Mutations in a minibinder against a MinD-like ATPase

The target is a MinD-like ATPase from Acidimicrobiales, annotated as involved in chromosome partitioning or flagellar assembly. Its site is a largely nonpolar helical patch bordered by polar and acidic loop residues. All structures and binding effects described here are computed rather than measured.

Target sequence, possibly one domain of the protein: MRAVALCSARGAPGVTTTALLVASHLDAVMVEADLSGGVVAIRYGLGREPGLVTLAAANPHEPGGWLDHAQNAGGIPVLVGPDAAETAESLWRTAGERIVGVLGRSDGTVVIDVGRIWRRPRILDVAEVVLVLARPNAEELVAASHAVATLNATNLGHRGVQVGVVLVGDGTYRPTEIGDSLGAPVLAHLPDDPTTAAHLRDGGTTSRSLARSRLSRAVAGLVDILDKPAAPVSEAVTIR

Starting binder, 77 residues: MSKEDKEELHNLLVREASKYEVSEDFYESLVNMRYAVGFLGSKGLLERFRKIVDRYEMPKELKEKLIKILDEVEKRI

This is the structural model for those sequences.
Amino acid sequence: MRAVALCSARGAPGVTTTALLVASHLDAVMVEADLSGGVVAIRYGLGREPGLVTLAAANPHEPGGWLDHAQNAGGIPVLVGPDAAETAESLWRTAGERIVGVLGRSDGTVVIDVGRIWRRPRILDVAEVVLVLARPNAEELVAASHAVATLNATNLGHRGVQVGVVLVGDGTYRPTEIGDSLGAPVLAHLPDDPTTAAHLRDGGTTSRSLARSRLSRAVAGLVDILDKPAAPVSEAVTIR
Amino acid sequence: MSKEDKEELHNLLVREASKYEVSEDFYESLVNMRYAVGFLGSKGLLERFRKIVDRYEMPKELKEKLIKILDEVEKRI
């Protein structure tokens, strides 16, 4: 299982929009893991089933496997999560280890929409890359630096996990001024694209005309960077 | 169906299945519904149980009993 997780630390809109576009460019399944509740089913007029709930009950030998639990969201397969925070928290508490186990044993590529991160969610156990989205302003960059530090601390002894920052839109600081001061490299700077964001928020399809947008082109560049071989992670911190 | 009714249905199906020699895959699939039963709507729950019953070979008596239970519950929803 190849897994790329996206999150924000503070008030950065567009994690779900970016996750859908990354999933489109990777030919991946999006996992709706936002503990505040998922929005994709509402946006695209989908039922709550199948999704993460039915995946949790999956038998590893069933025909079609884990992909039968995905629904089509405008051309992107999505493992729909609960749409209310209380239900999402309950599912991850009671079935989270089961969901992580099923995904970890499965073949394919997933993009995990974590939403706002305030703890290390268990779903990150399958992730090989974690992308922290932030606008380049002081409040969001400080929050992102704390999230990066927390993620790096929990990655001790875990090999091959990368943490990166994705800047979104304009702000006080330029990418060159930020460099790697957040404790992780800035991998991309995505433009604001309110037309594309609104299109996907309104249940729009991922089409050829959408692929020409500034945001989609920037996401394609990010995906190209993610496909580069990562620098080796230090073996000295591997847990035994 | 209430959450309690869904759990009672699940318990009934597992109890009936435990009276027979069945495949490990069937029994595991049925038991694994414990992760989903509280989160599914009544229609979705019945559809999932029917898929499990239809997918796996089992003694004819058991299959007929499980289908009868599911049919009876469906009439009430």
């Amino acid at each position: 299982m190849r897994a790329v997780a996206l999150c924000s630390a503070r008030g950065a809109p567009g994690v779900t929009t970016t996750a859908l576009l990354v999933a489109s460019h990777l030919d991946a399944v999006m996992v709706e893991a936002d503990l505040s509740g998922g929005v994709v089913a509402i946006r695209y007029g989908l039922g709550r089933e199948p999704g993460l709930v039915t995946l949790a009950a999956a038998n590893p030998h069933e025909p079609g496997g884990w992909l039968d639990h995905a629904q089509n969201a405008g051309g992107i397969p999505v493992l729909v999560g609960p749409d209310a925070a209380e239900t999402a928290e309950s599912l991850w508490r009671t079935a989270g280890e089961r969901i992580v186990g099923v995904l970890g044993r499965s073949d394919g590529t997933v993009v995990i929409d974590v939403g706002r991160i305030w703890r290390r969610p268990r779903i990150l156990d399958v992730a090989e890359v974690v992308l922290v989205l932030a606008r380049p302003n002081a409040e969001e960059l400080v929050a992102a630096s704390h999230a990066v530090a927390t993620l790096n601390a929990t990655n001790l002894g875990h090999r091959g996990v990368q943490v990166g920052v994705v800047l979104v839109g304009d702000g006080t600081y330029r990418p060159t001024e930020i460099g790697d001061s957040l404790g992780a490299p800035v991998l991309a700077h995505l433009p604001d694209d309110p037309t594309t964001a609104a299109h996907l928020r309104d249940g729009g399809t991922t089409s050829r005309s959408l692929a020409r947008s500034r945001l989609s082109r920037a996401v394609a560049g990010l995906v190209d960077i993610l496909d580069k071989p990562a620098a080796p992670v230090s073996e000295a911190v591997t847990i035994r | 169906m209430s959450k309690e009714d869904k759990e009672e249905l699940h318990n009934l199906l597992v109890r009936e299945a435990s009276k027979y020699e069945v495949s490990e895959d069937f029994y595991e699939s049925l038991v694994n519904m414990r992760y989903a039963v509280g989160f599914l709507g009544s229609k979705g729950l019945l559809e999932r149980f029917r898929k499990i019953v239809d997918r796996y070979e089992m003694p004819k008596e058991l299959k007929e009993k499980l289908i009868k239970i599911l049919d009876e519950v469906e009439k009430r929803i």

Binder helix 2 lies across the site. Its F39 sits among target V53, T87, S90 and L91, while A36 and the loop residue L40 also meet target V53. Binder Y35 rests against target A56, A95 and R98, and D25 and S29 hydrogen-bond to target N59. Residues belong to the binder unless marked as the target's.

The F39→I and G41→A mutations severely compromise predicted affinity, and the candidate has no reliable placement. Isoleucine may fill the nonpolar patch less well than the F39 ring, while alanine may restrict the loop where G41 grazes target E49.

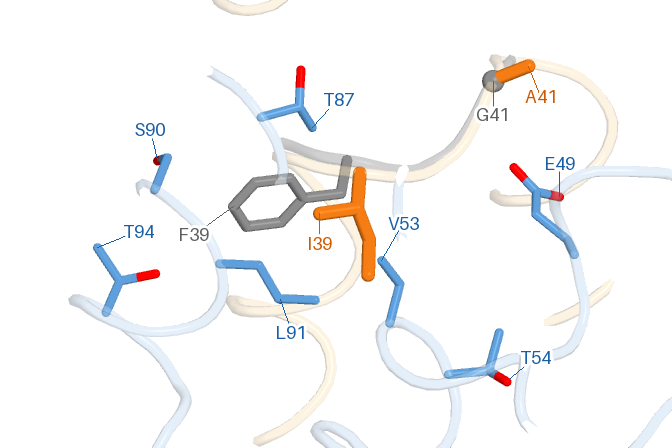
F39→I and G41→A overlaid on the earlier pose near target E49, V53 and L91, with old side chains gray, new ones orange and target residues blue. Dashes in these pictures mark polar contacts in a single prediction; the text counts only contacts that most of the models share.

With R48→Q and K63→R, the binder is expected to bind more tightly. Position 48 in helix 3 trades a salt bridge to target E62 for packing against target T54, and Y35 loses contact with target A95. Position 63 in helix 4 makes no lasting contact. A shorter, neutral side chain may fit better beside the threonine, although neither mutation is tested alone. This candidate becomes the running best.

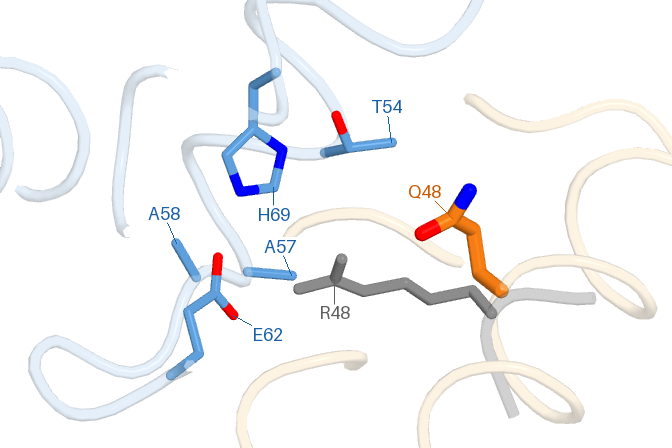
R48→Q beside target T54, A57 and E62.

The binder next receives D25→E, E28→D, N32→E and L40→V. Predicted binding declines steeply, with no dependable pose. Glutamate puts a charge where N32 meets the methyl group of target A57, and valine may fall short of target E49 and V53, which L40 reaches.

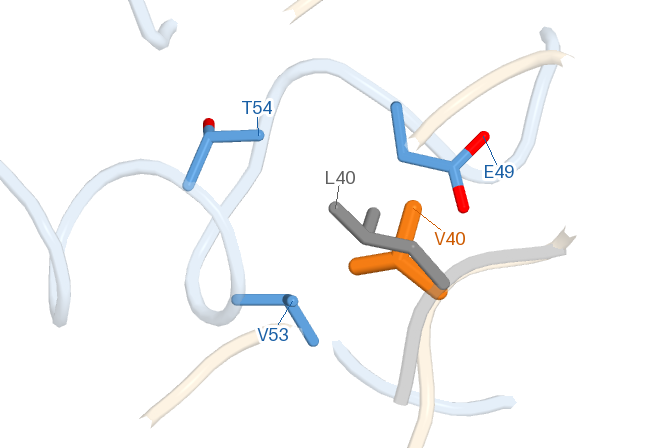
L40→V overlaid on the earlier pose near target E49, V53 and T54.

For D25→Q, Y35→K, F39→W and L40→W, modelled binding suffers greatly. No convincing complex emerges. Adjacent tryptophans may crowd target V53, and lysine replaces the Y35 ring with a positive charge near target R98.

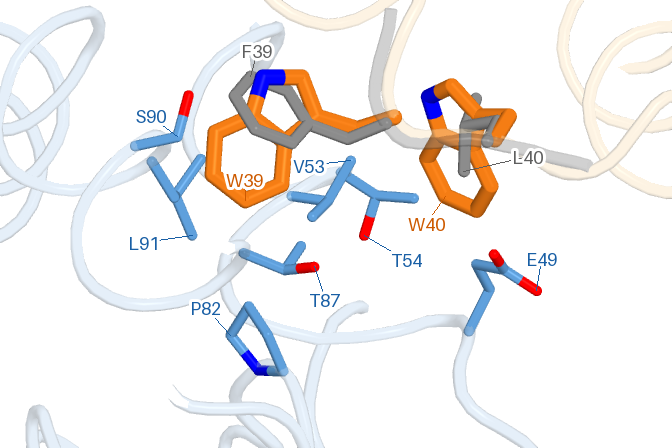
F39→W and L40→W overlaid on the earlier pose near target V53, T87 and L91.

The binder with N32→Y, Y35→E, L40→H and R55→L is a far weaker predicted hit than the running best. Its position is unresolved. Leucine cannot keep the salt bridge from R55 in helix 3 to target E62, and the other mutations may disturb packing along target V53, A56 and A57.

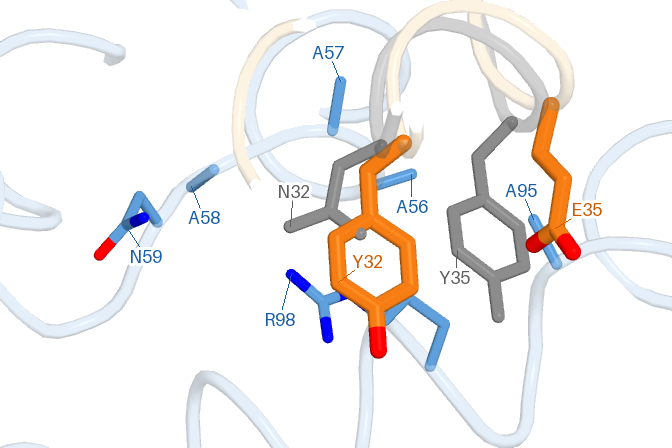
N32→Y and Y35→E overlaid on the earlier pose near target A56, A57 and R98.

The D25→S, F39→L, L40→R and Q48→E mutations sharply reduce computed affinity and leave the pose uncertain. They remove an aromatic ring and introduce charges beside target V53 and T54, where shedding water could be costly.

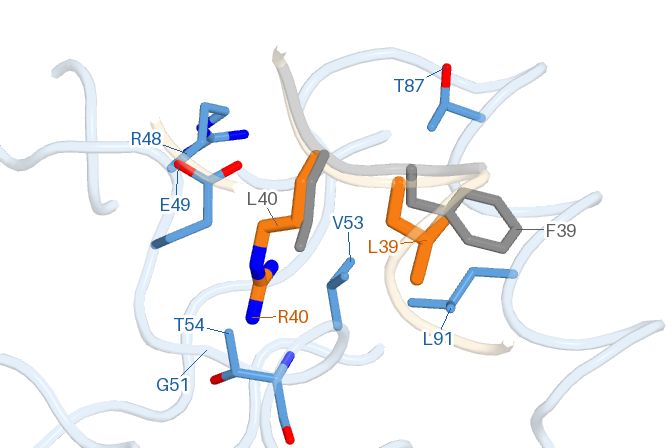
F39→L and L40→R overlaid on the earlier pose near target E49, V53 and L91.

With A36→S and R55→K, the binder is expected to bind less tightly. S36 still meets target V53 and adds a hydrogen bond to its backbone, while K55 keeps the bridge to target E62 but leaves target P63. N32, M33 and Y35 gain packing on target R98, A57 and A95, respectively. However, D25 and S29 lose their bonds to target N59, and D25 leaves target H61. These losses along the target loop may outweigh the gains.

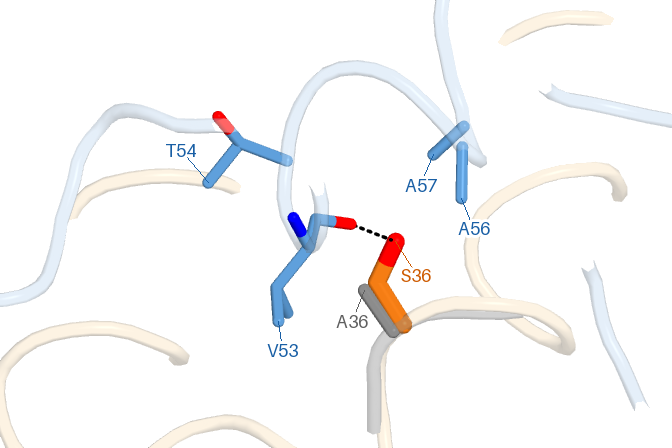
A36→S beside target V53, T54, A56 and A57.

The next candidate carries E28→D, S29→R, F39→K and Y56→H. The outcome is a large decline in predicted binding, with no settled pose. Lysine would put a charge between target V53 and L91, and arginine may be too long to keep the S29 hydrogen bond to target N59.

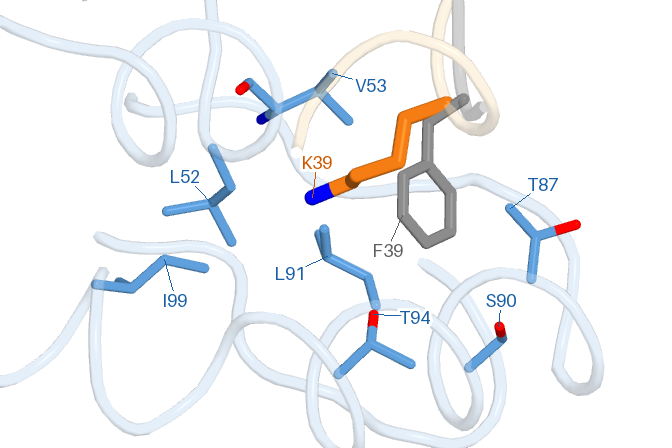
F39→K overlaid on the earlier pose near target V53, T87 and L91.

For D25→G and L40→A, computed binding suffers badly, without a trustworthy pose. Glycine may loosen helix 2 near target N59 and H61, and alanine removes most of the side chain covering target E49 and V53.

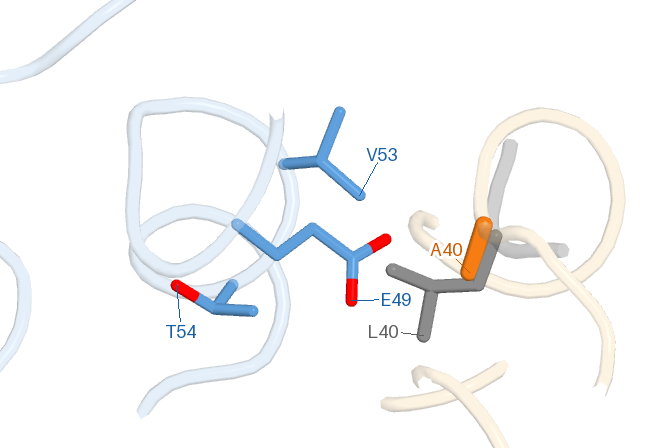
L40→A beside target E49, V53 and T54.

The binder with D25→Y, A36→V, L40→A and R55→Q is a much weaker predicted hit than the running best. It moves to another surface: Y25 lies against target G157, H158 and R159, binder V36 and A40 meet target P185, and Q55 grazes target L156. Extra bulk at 36 and less at 40 may spoil the original fit around target V53.

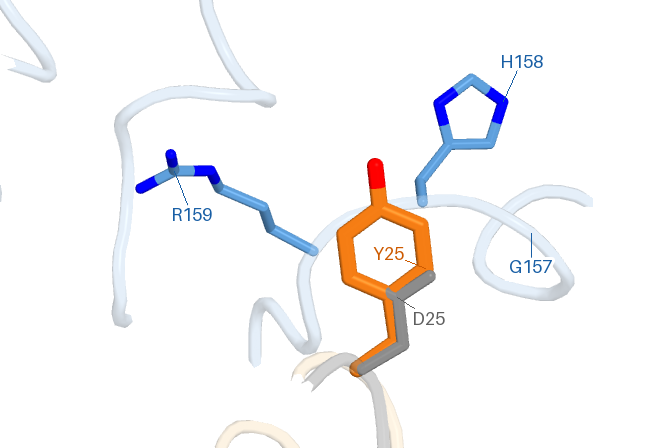
D25→Y near target G157, H158 and R159, with the old binder overlaid on the new pose.

The N32→F, F39→S, L40→M and D71→E mutations greatly compromise predicted affinity, and the binder cannot be placed reliably. Serine offers little to the patch around target L91, and phenylalanine may crowd target A57. D71 in helix 4 has no stable contact to lose.

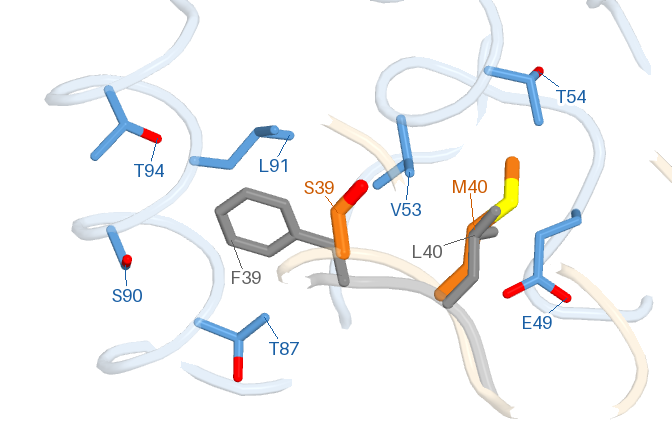
F39→S and L40→M overlaid on the earlier pose near target E49, V53 and L91.

With D25→N, S42→D, E47→R and L62→A, the binder is expected to bind more tightly. N25 preserves the backbone hydrogen bond to target N59 and the contact with target H61. R47 in helix 3 forms a new salt bridge to target E49, and Y35 regains target A95, while positions 42 and 62 stay off the interface. The charge reversal at 47 is a plausible contributor, though it is not isolated. All four mutations enter the running best.

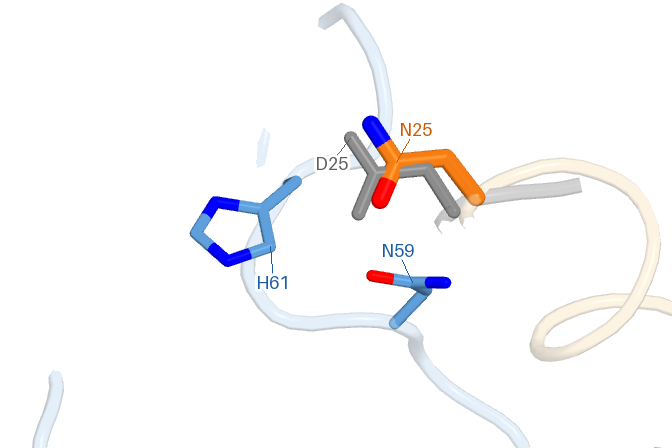
D25→N beside target N59 and H61.

Another candidate introduces R15→K, E28→Q, F39→S and G44→E. The outcome is a steep decline in predicted binding, and the pose is indeterminate. The F39 ring is again missing, and glutamate at 44 in helix 3 may repel nearby target E49. R15 and E28 have little or no contact to give up.

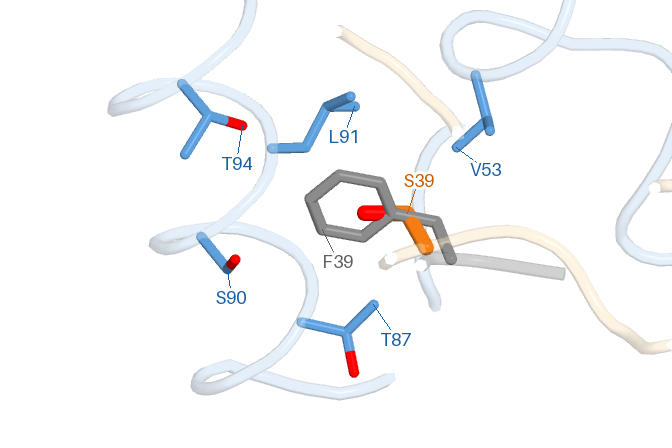
F39→S beside target V53, T87, S90 and L91.

For L12→E and L70→I, modelled binding suffers. Neither position, in helices 1 and 4, holds a steady target contact before or after, although Y35 loses target A95. The contacts offer little explanation; a charge at 12 may disturb the binder's own packing.

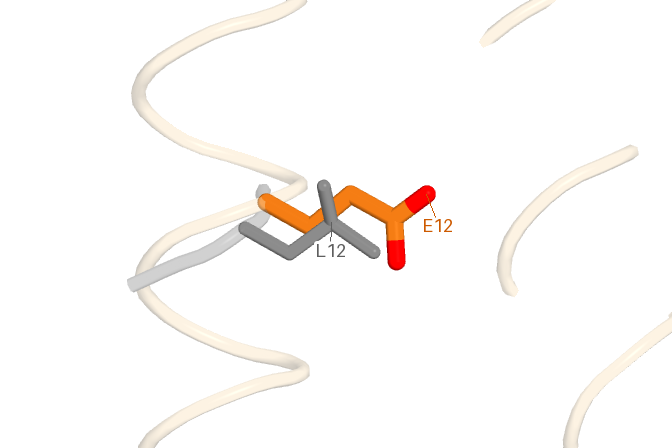
L12→E, with no target residue close enough to be drawn.

The binder with Y35→W, F39→M, Q48→P and R55→E is a far weaker predicted hit than the running best, and no credible pose results. Both aromatic contact residues change shape, proline may distort helix 3 beside target T54, and E55 would face the like charge of target E62.

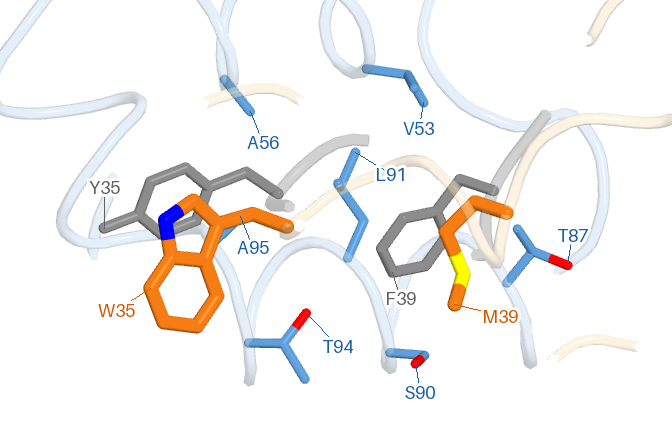
F39→M and Y35→W overlaid on the earlier pose near target V53, A56, L91 and A95.

The A36→D and R55→Y mutations heavily compromise computed affinity and leave the placement uncertain. Aspartate would press a charge against nonpolar target V53, and tyrosine cannot form the salt bridge to target E62.

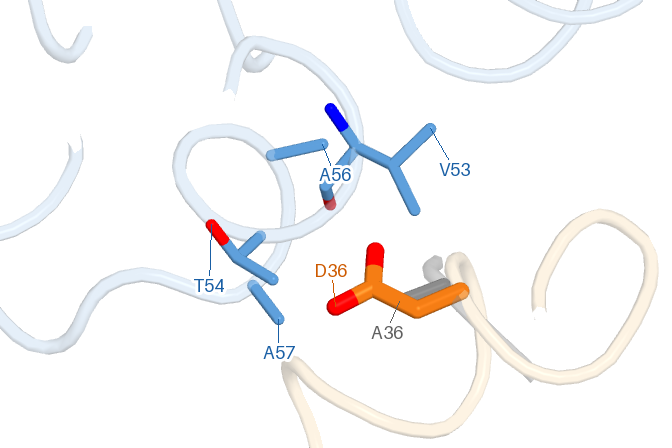
A36→D overlaid on the earlier pose near target V53, T54 and A57.

With S18→A, E28→Q, G38→P and V73→A, the binder is expected to bind more tightly, and the mutations are kept. Q28 only brushes target N59, as E28 does, and the other positions make no persistent contact. R55 gives up its bridge to target E62 and gains a hydrogen bond to the backbone of target P63. The mutated residues' contacts do not explain the gain, which may reflect a subtle change in binder shape.

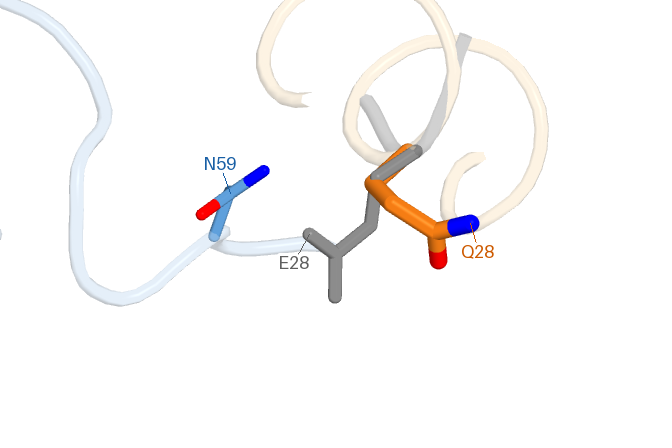
E28→Q beside target N59.

This candidate is the overall best and is predicted to bind far better than the start. It carries S18→A, D25→N, E28→Q, G38→P, S42→D, E47→R, R48→Q, L62→A, K63→R and V73→A.

Final binder: MSKEDKEELHNLLVREAAKYEVSENFYQSLVNMRYAVPFLGDKGLLRQFRKIVDRYEMPKEAREKLIKILDEAEKRI

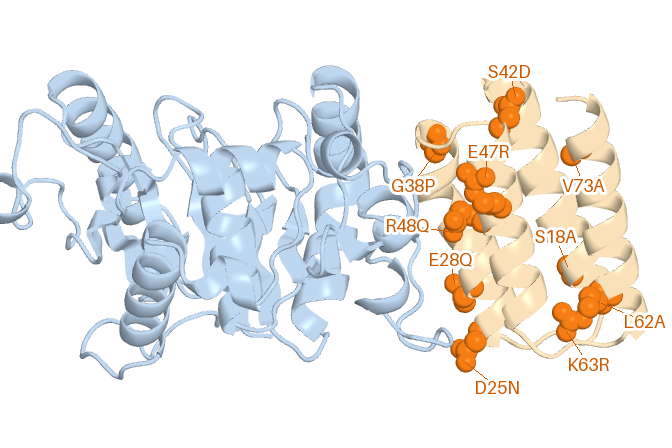
The final complex, with the target pale blue, the binder pale orange and side chains that differ from the start as orange spheres.

The predictions favor a nonpolar center around target V53: phenylalanine at 39 reaching target T87, S90 and L91, a small alanine at 36, and leucine at 40. Beside it, Y35 covers target A56, A95 and R98, and N32 meets target A57. At the rim they favor polar and basic partners, with N25 at target N59, R47 and neutral Q48 at target E49, and R55 at target P63 and D68. They disfavor added charge or altered bulk in the center, acidic residues facing the target's acidic loops, and lost contact with target N59. Every candidate combines mutations, so these preferences for individual positions remain inferences.